Where a Small Helical Binder Meets a PapB/FocB Family Regulator

The target is a PapB/FocB family regulator of fimbrial expression from Shewanella sp. Actino-trap-3; the sequence shown may be just one domain of it. Everything here is computed, not measured: the structures are predictions, and each verdict on binding is judged from the modelled interface.

The target chain reads: MNYLIQGGEPAERLQLLLQLTRIDSVEVIEALRSHYIYGLSKGNAAAVNCIEKSNLTRAIQRINEVAEVIEKVKALDWNKFGYKFEPREVA

The binder is a minibinder of 87 residues, and it begins as: QSLLSFTYERLEKIFSKYLPKDSPEFKSALEDFIEYLIRKAEFGSKEFPELARNPKKLEKMAESFAKFKKRRYGRGEEEEEEEEEED

Co-folded model of the target and the binder:
Amino acid sequence: MNYLIQGGEPAERLQLLLQLTRIDSVEVIEALRSHYIYGLSKGNAAAVNCIEKSNLTRAIQRINEVAEVIEKVKALDWNKFGYKFEPREVA
Amino acid sequence: QSLLSFTYERLEKIFSKYLPKDSPEFKSALEDFIEYLIRKAEFGSKEFPELARNPKKLEKMAESFAKFKKRRYGRGEEEEEEEEEED
């Protein structure tokens, strides 16, 4: 639910999470960036990007669902490999 | 002239259509939008030059934001969820 930090997310992290969603609206993506990277409130982020707040709320829910799954995967990888993971041979 | 100077004058004009120019709401809304532009330039350098080349998009964003702030002007009597009202 709170897997991302308002105003505290690196652009690269948000971009990777978005790749795991079906979110493709330019305006919704920019609203997510406005909220998580630039630090605007949800209302302000939606308004500056000309979308309804409900659209942003749904996108936030979706991105948090993806982030939760990622954290679970990271926990499994941590238990198996620690923090020195070299995926070349596995891929 | 500087792009930021031009933008500020246009933003004031747009925001004054929706918020009283002497109000704290006007100052707050304008400051919030300017901070958004600063953050966008800081974190999205390619996007800021593109926005600067598209002043109509910038104006649309400012107008949407100012209308949102007008709906929230004054505490407790706006219908912020509902609306896109035409009147």

In its predicted pose, the starting design lays two of its helices on the target. From binder helix 2, Phe33 rests on target Val48, and Tyr36 covers target Tyr38, Leu40 and Val48. Arg39 lies against target Tyr38 and hydrogen-bonds to its backbone. Lys40 also touches Tyr38 and forms a salt bridge with target Glu30, while Phe43 sits on target Ile37 and Tyr38. From binder helix 4, Met61 meets target Val48, Phe65 spans target Asn44, Ala47 and Val48, and Phe68 covers target Gly43 and Ala47. Ser64 touches target Cys50 and hydrogen-bonds to the backbone of Ala47, and Lys69 hydrogen-bonds to target Asn44. At the start of binder helix 3, Glu47 sits near target Glu30, a pairing of like charges. So the surface is mostly greasy and aromatic, with polar groups around it. Each variant below is built on the best design so far, called the working design.

Take F33Y and F43I together, two swaps on binder helix 2: do they leave the binder binding the target better or worse than the starting design? Worse, by prediction. Phe33 had been resting on target Val48, and Phe43 on target Ile37 and Tyr38. The variant's modelled pose is too uncertain to show what replaces those contacts. One possible reason is that tyrosine brings a polar hydroxyl towards a valine, while isoleucine gives up an aromatic ring beside Tyr38, but the pair can't be separated. The starting design remains the working design.

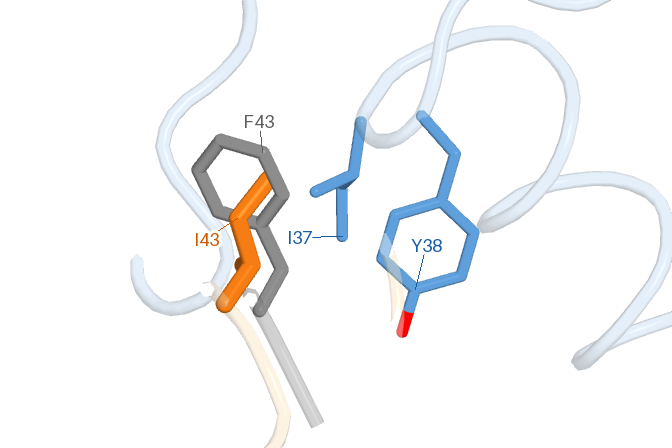
F43I in close-up, with the old side chain in gray, the new one in orange, and target residues Ile37 and Tyr38 in blue. Each close-up shows one of several predicted models, with close polar atoms joined by dashes; the text counts only contacts that most of the models share.

Will R39Y, in the middle of binder helix 2, let the binder engage the target more strongly? No, less strongly, according to the prediction. Arg39 had both touched target Tyr38 and hydrogen-bonded to its backbone; Tyr39 keeps the touch and loses the bond. Nearby, binder Lys40 loses its contact with Tyr38, and Phe43 loses Ile37 and Tyr38. Two polar contacts appear, from binder Tyr36 to target Ser34 and from binder Glu82 to target Lys53, but they don't seem to make up for the losses. The working design stays as it was.

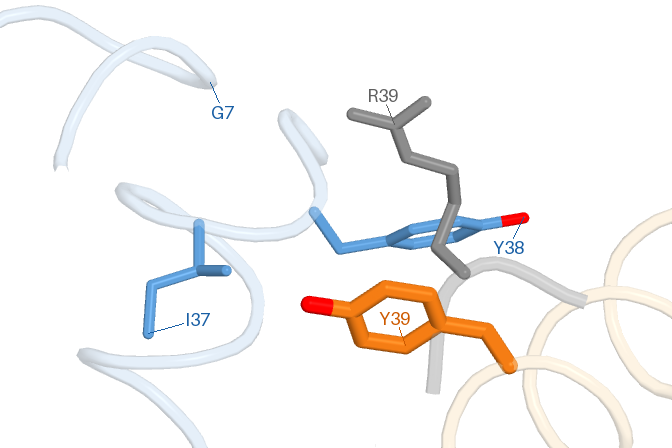
R39Y in close-up, with target residues Gly7, Ile37 and Tyr38.

What's the verdict on S64T with F65W, neighbours on binder helix 4? Unfavourable, with far weaker predicted binding. Ser64 had hydrogen-bonded to the backbone of target Ala47 and touched Cys50, while Phe65 covered Asn44, Ala47 and Val48. No reliable pose comes out for the variant, so its contacts can't be read. Both new side chains are bulkier, and crowding is a plausible cause, though which swap matters more is unknown. The working design is unchanged.

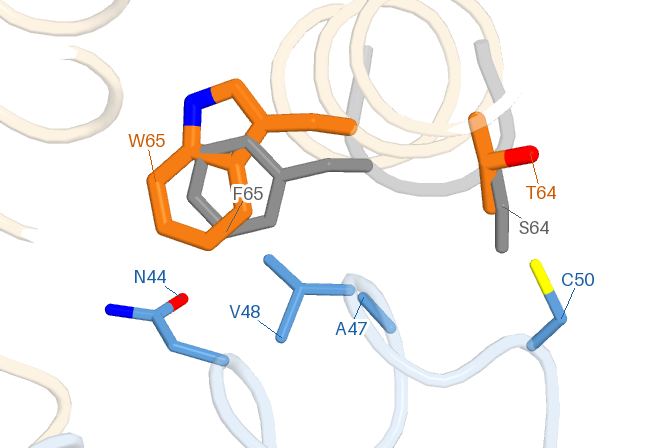
S64T and F65W in close-up, with target residues Asn44, Ala47, Val48 and Cys50.

Following M61W and F68W, which put two tryptophans on binder helix 4, how does the binder compare with the working design in its binding to the target? It is predicted to bind far worse. Met61 had touched target Val48, and Phe68 had covered target Gly43 and Ala47. Again the modelled pose can't be trusted, so the new contacts are unknown. Tryptophan is the largest side chain, and two at once may be more than this surface can take. The working design carries on without them.

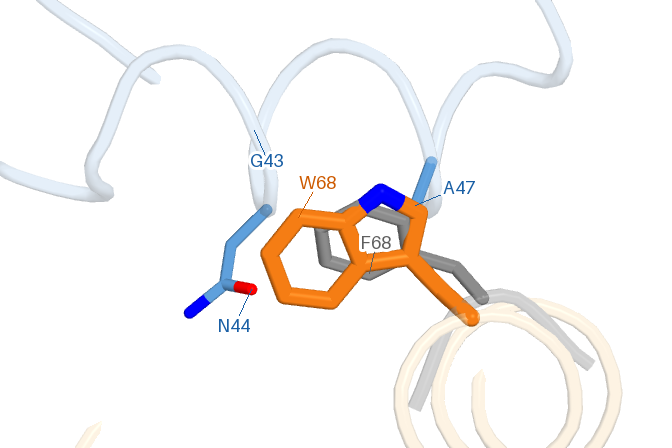
F68W in close-up, with target residues Gly43, Asn44 and Ala47.

Does Y36L, at the centre of binder helix 2, leave the binder binding better or worse than the working design? Worse, the model predicts. Yet Leu36 touches the same target residues as Tyr36 did, namely Tyr38, Leu40 and Val48, and binder Phe68 even gains a contact with target Asn44. A list of contacts therefore doesn't explain the drop. What has gone is the aromatic ring, which may suit a place beside Tyr38 better than leucine's smaller, branched chain. Tyr36 stays in the working design.

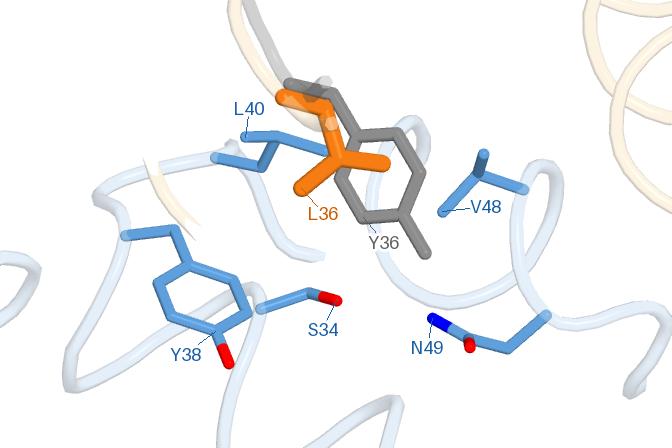
Y36L in close-up, with target residues Ser34, Tyr38, Leu40, Val48 and Asn49.

Will Y36F, at that same position, let the binder engage the target more strongly? Yes, far more strongly, by prediction. Phe36 still lies on target Tyr38, Leu40 and Val48. Elsewhere, the backbone of binder Phe43 gains a hydrogen bond to target Arg33, and Phe68 gains target Asn44, while Arg39 loses its hydrogen bond to the backbone of Tyr38. This swap keeps the ring and removes only the hydroxyl, so the likely reading is that this mostly greasy spot wants an aromatic side chain with no polar group to satisfy. Y36F is carried forward in the working design.

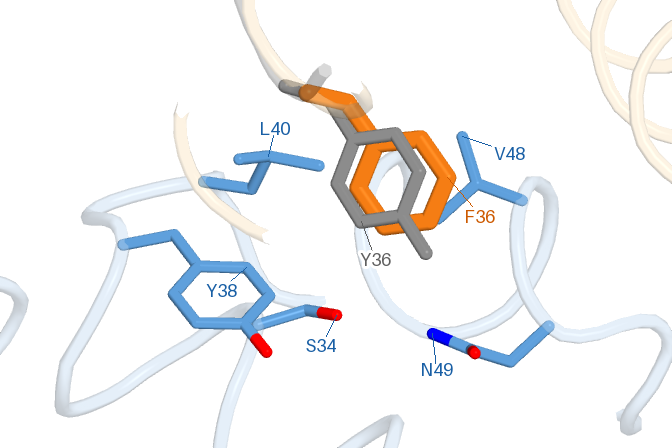
Y36F in close-up, with target residues Ser34, Tyr38, Leu40, Val48 and Asn49.

What's the verdict on K40M with F68Y, one swap on binder helix 2 and one on helix 4? Favourable: predicted binding improves. Lys40 had a salt bridge with target Glu30 and lay on Tyr38; Met40 gives up the charge pairing but still touches both residues. Tyr68 covers the same target residues as Phe68 did, Gly43, Asn44 and Ala47. Binder Glu47 is also no longer in a like-charge clash with Glu30. Methionine's greasy, flexible chain may suit Tyr38, and tyrosine's hydroxyl may suit the polar surroundings of Asn44, but the gain belongs to the pair. Both swaps join Y36F in the working design.

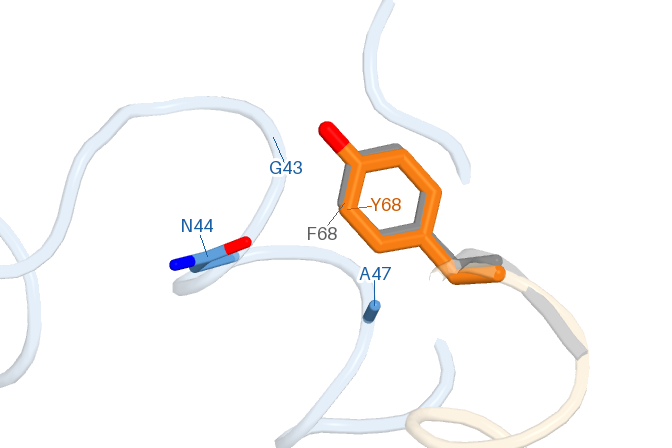
F68Y in close-up, with target residues Gly43, Asn44 and Ala47.

Following F65E and Y68H, both on binder helix 4, how does the binder compare with the working design? It is predicted to bind the target far worse. Phe65 had been lying on target Asn44 and Val48, and Tyr68 on Gly43, Asn44 and Ala47. The variant has no dependable pose, so nothing can be said about what the new side chains touch. A likely factor is that glutamate puts a negative charge where a greasy ring had faced Val48, though histidine's share is unknown. Phe65 and Tyr68 stay.

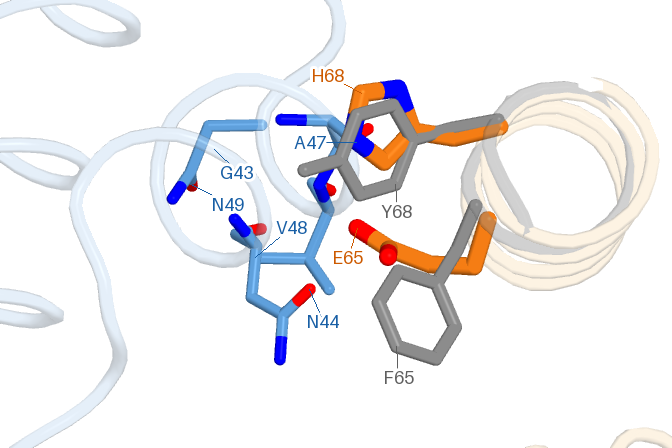
F65E and Y68H, with the variant laid onto the earlier design's pose and target residues Gly43, Asn44, Ala47, Val48 and Asn49 shown.

Do E47D, at the start of binder helix 3, and F65G, on helix 4, leave the binder binding better or worse than the working design? Far worse, by prediction. In the working design, Glu47 rests against target Val26 and Glu30, and Phe65 against Asn44 and Val48. The model doesn't settle on a clear pose for the variant. Glycine has no side chain at all, so the loss of the ring at 65 is a natural suspect, but the shorter acid at 47 changed at the same time. The working design stands.

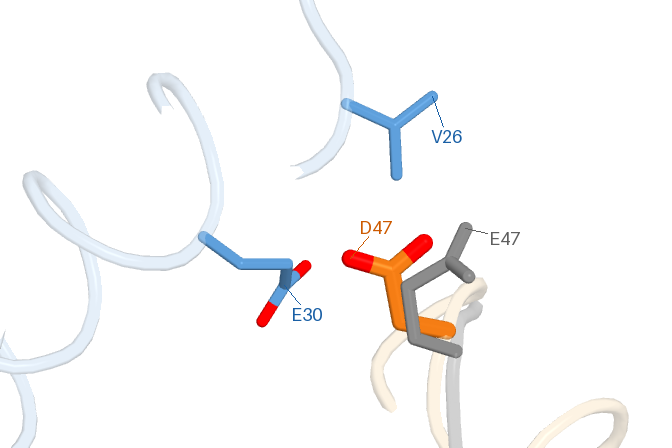
E47D, with the variant laid onto the earlier design's pose and target residues Val26 and Glu30 shown.

Will E47Q with Y73V, the second swap being further along binder helix 4, let the binder engage the target more strongly? No, about as strongly, the prediction says. Gln47 keeps the contacts of Glu47 with target Val26 and Glu30, so losing the negative charge changes little here. Residue 73 has no lasting contact with the target before or after, which fits the flat result. The working design keeps Glu47 and Tyr73.

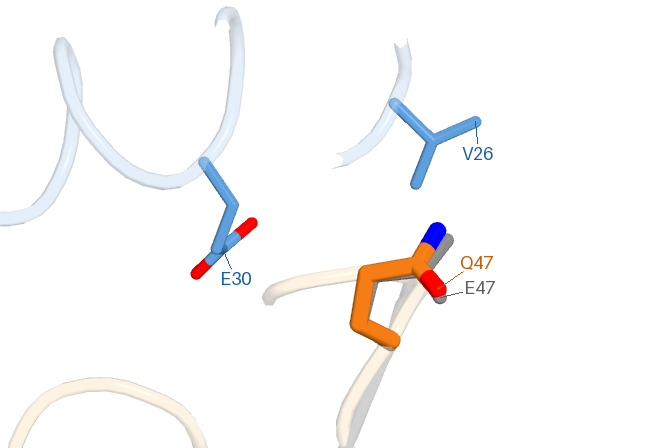
E47Q in close-up, with target residues Val26 and Glu30.

What's the verdict on G44Y with S45H, in the loop after binder helix 2? Unfavourable, with far weaker binding predicted. Gly44 had only grazed target Arg33, and Ser45 had hydrogen-bonded to target Glu30. Tyr44 does win contacts with Arg33 and Tyr38, but His45 holds nothing steadily. The backbone bond from binder Phe43 to Arg33 is lost, and binder Glu47 leaves Val26 and ends up as a like charge near Glu30. The bulk added to a tight loop may be what disturbs its neighbours. Gly44 and Ser45 remain in the working design.

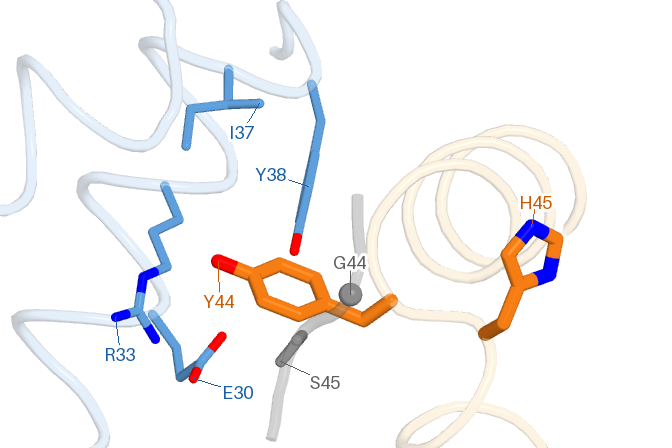
G44Y and S45H in close-up, with target residues Glu30, Arg33, Ile37 and Tyr38.

Following E83D, in the acidic tail that forms binder helix 5, how does the binder compare with the working design? It is predicted to bind comparably. Neither Glu83 nor Asp83 makes steady contact with the target, and both carry the same charge, so there is little here to shift binding. The working design keeps Glu83.

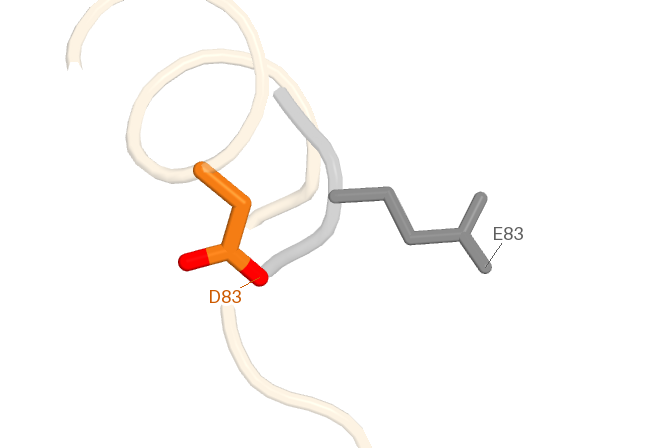
E83D, with the old binder laid onto the new pose; no target residue is close enough to be drawn.

Do K60R, on binder helix 4, and E84H, in the acidic tail, leave the binder binding better or worse than the working design? Neither; predicted binding looks about equal. Lys60 had touched target Cys50, and Arg60 only skims it. Glu84 had formed a salt bridge with target Lys42, and His84 has no lasting contact. Since losing both costs nothing visible, these contacts probably contribute little, perhaps because they lie at the edge. The working design is unaltered.

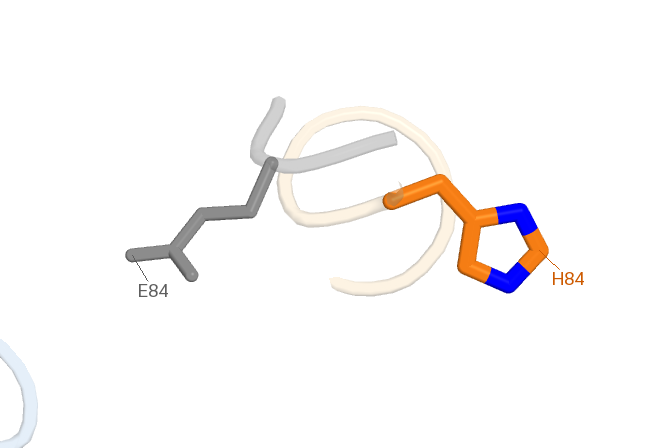
E84H, with the old binder laid onto the new pose; no target residue is close enough to be drawn.

Will F43K with Y68N, one swap on each of the two main binder helices, let the binder engage the target more strongly? No, far less strongly, by prediction. Phe43 had lain on target Ile37 and Tyr38; Lys43 keeps only Ile37 and hydrogen-bonds to the backbone of target Gly7. Asn68 hydrogen-bonds to target Asn44 and touches Ala47, but no longer Gly43. The whole pose shifts: binder Phe33 loses Val48 and Ser45 loses its bond to Glu30, even as Glu47 gains a salt bridge with Arg33. New polar contacts seem a poor trade for two aromatic rings. The working design keeps both rings.

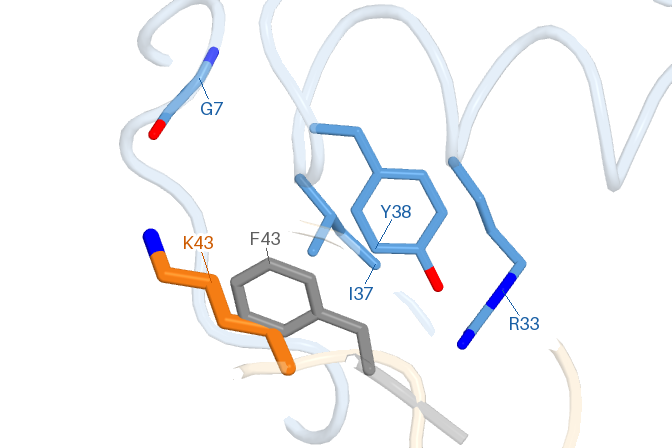
F43K in close-up, with target residues Gly7, Arg33, Ile37 and Tyr38.

What's the verdict on M61K, on binder helix 4? Unfavourable, with weaker predicted binding. Met61 had touched target Val48 and Cys50. Lys61 stays on Val48 and gains hydrogen bonds to its backbone and to target Asn49, but loses Cys50. Binder Glu47 also leaves Val26 and becomes a like charge near Glu30. A charged group probably pays a price for sitting against a greasy patch, even with new hydrogen bonds. Met61 stays in the working design.

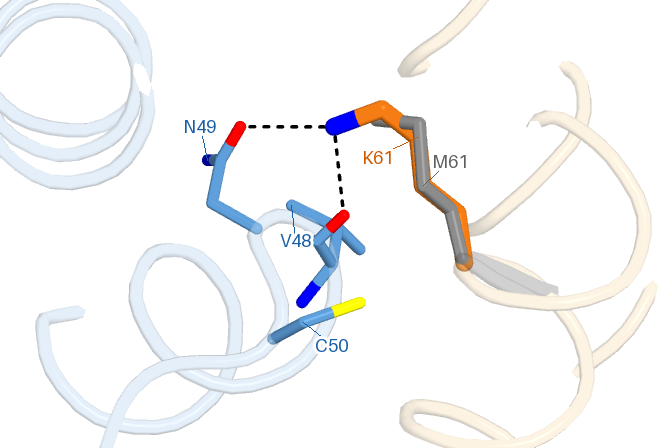
M61K in close-up, with target residues Val48, Asn49 and Cys50.

Following E84W, back in the acidic tail, how does the binder compare with the working design? It is expected to bind comparably. The salt bridge from Glu84 to target Lys42 goes, and Trp84 hardly reaches that lysine. This swap is made alone, so it suggests the salt bridge adds little. Glu84 stays.

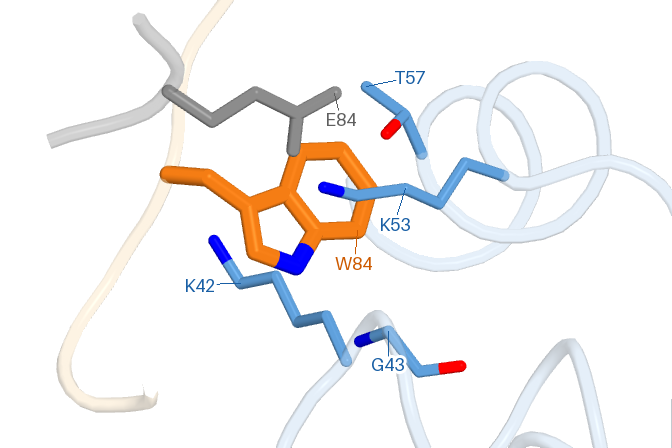
E84W in close-up, with target residues Lys42, Gly43, Lys53 and Thr57.

The best design overall is therefore the one carrying Y36F, K40M and F68Y, and it is predicted to bind far better than the starting design. Its sequence is: QSLLSFTYERLEKIFSKYLPKDSPEFKSALEDFIEFLIRMAEFGSKEFPELARNPKKLEKMAESFAKYKKRRYGRGEEEEEEEEEED

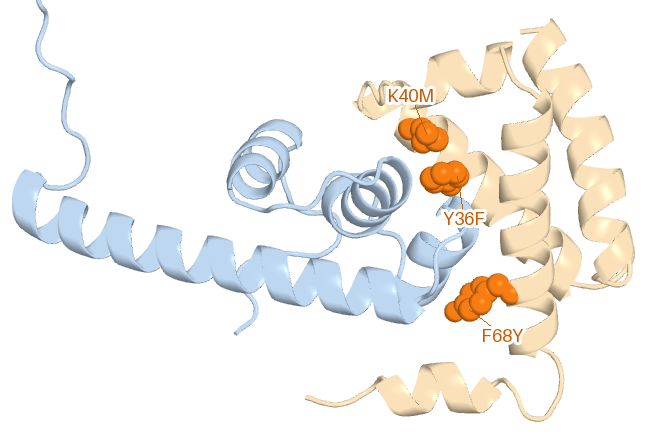
The whole final complex, with the target in pale blue, the binder in pale orange, and the side chains that differ from the start as orange spheres.

What does this target want from a binder? The predictions favor a mostly greasy, aromatic face built from two helices. The clearest lesson is at binder position 36, tested alone both times: a ring without a hydroxyl, phenylalanine, over target Tyr38, Leu40 and Val48. At 61, an uncharged, flexible methionine is favored over lysine, and tryptophan also fared badly there, though alongside another swap. At 39, arginine is favored over tyrosine.

Other lessons rest on paired swaps and are less certain. Position 65 seems to want phenylalanine, since variants with tryptophan, glutamate or glycine there all fell far behind. Position 43 also seems to want phenylalanine, rather than isoleucine or lysine. At 68, tyrosine is the favored choice, and variants with tryptophan, histidine or asparagine did poorly. Methionine at 40 came in with that tyrosine, so its own share is unknown. Keeping Phe33, Ser64 and the small Gly44 and Ser45 loop looks prudent.

What the predictions advise against is charge on the greasy patch, extra bulk on helix 4 or in the loop, and trading rings for hydrogen bonds. Position 47 tolerates glutamine as well as glutamate, and changes at 60, 73, 83 and 84 made little difference, so those positions are freer to serve other needs.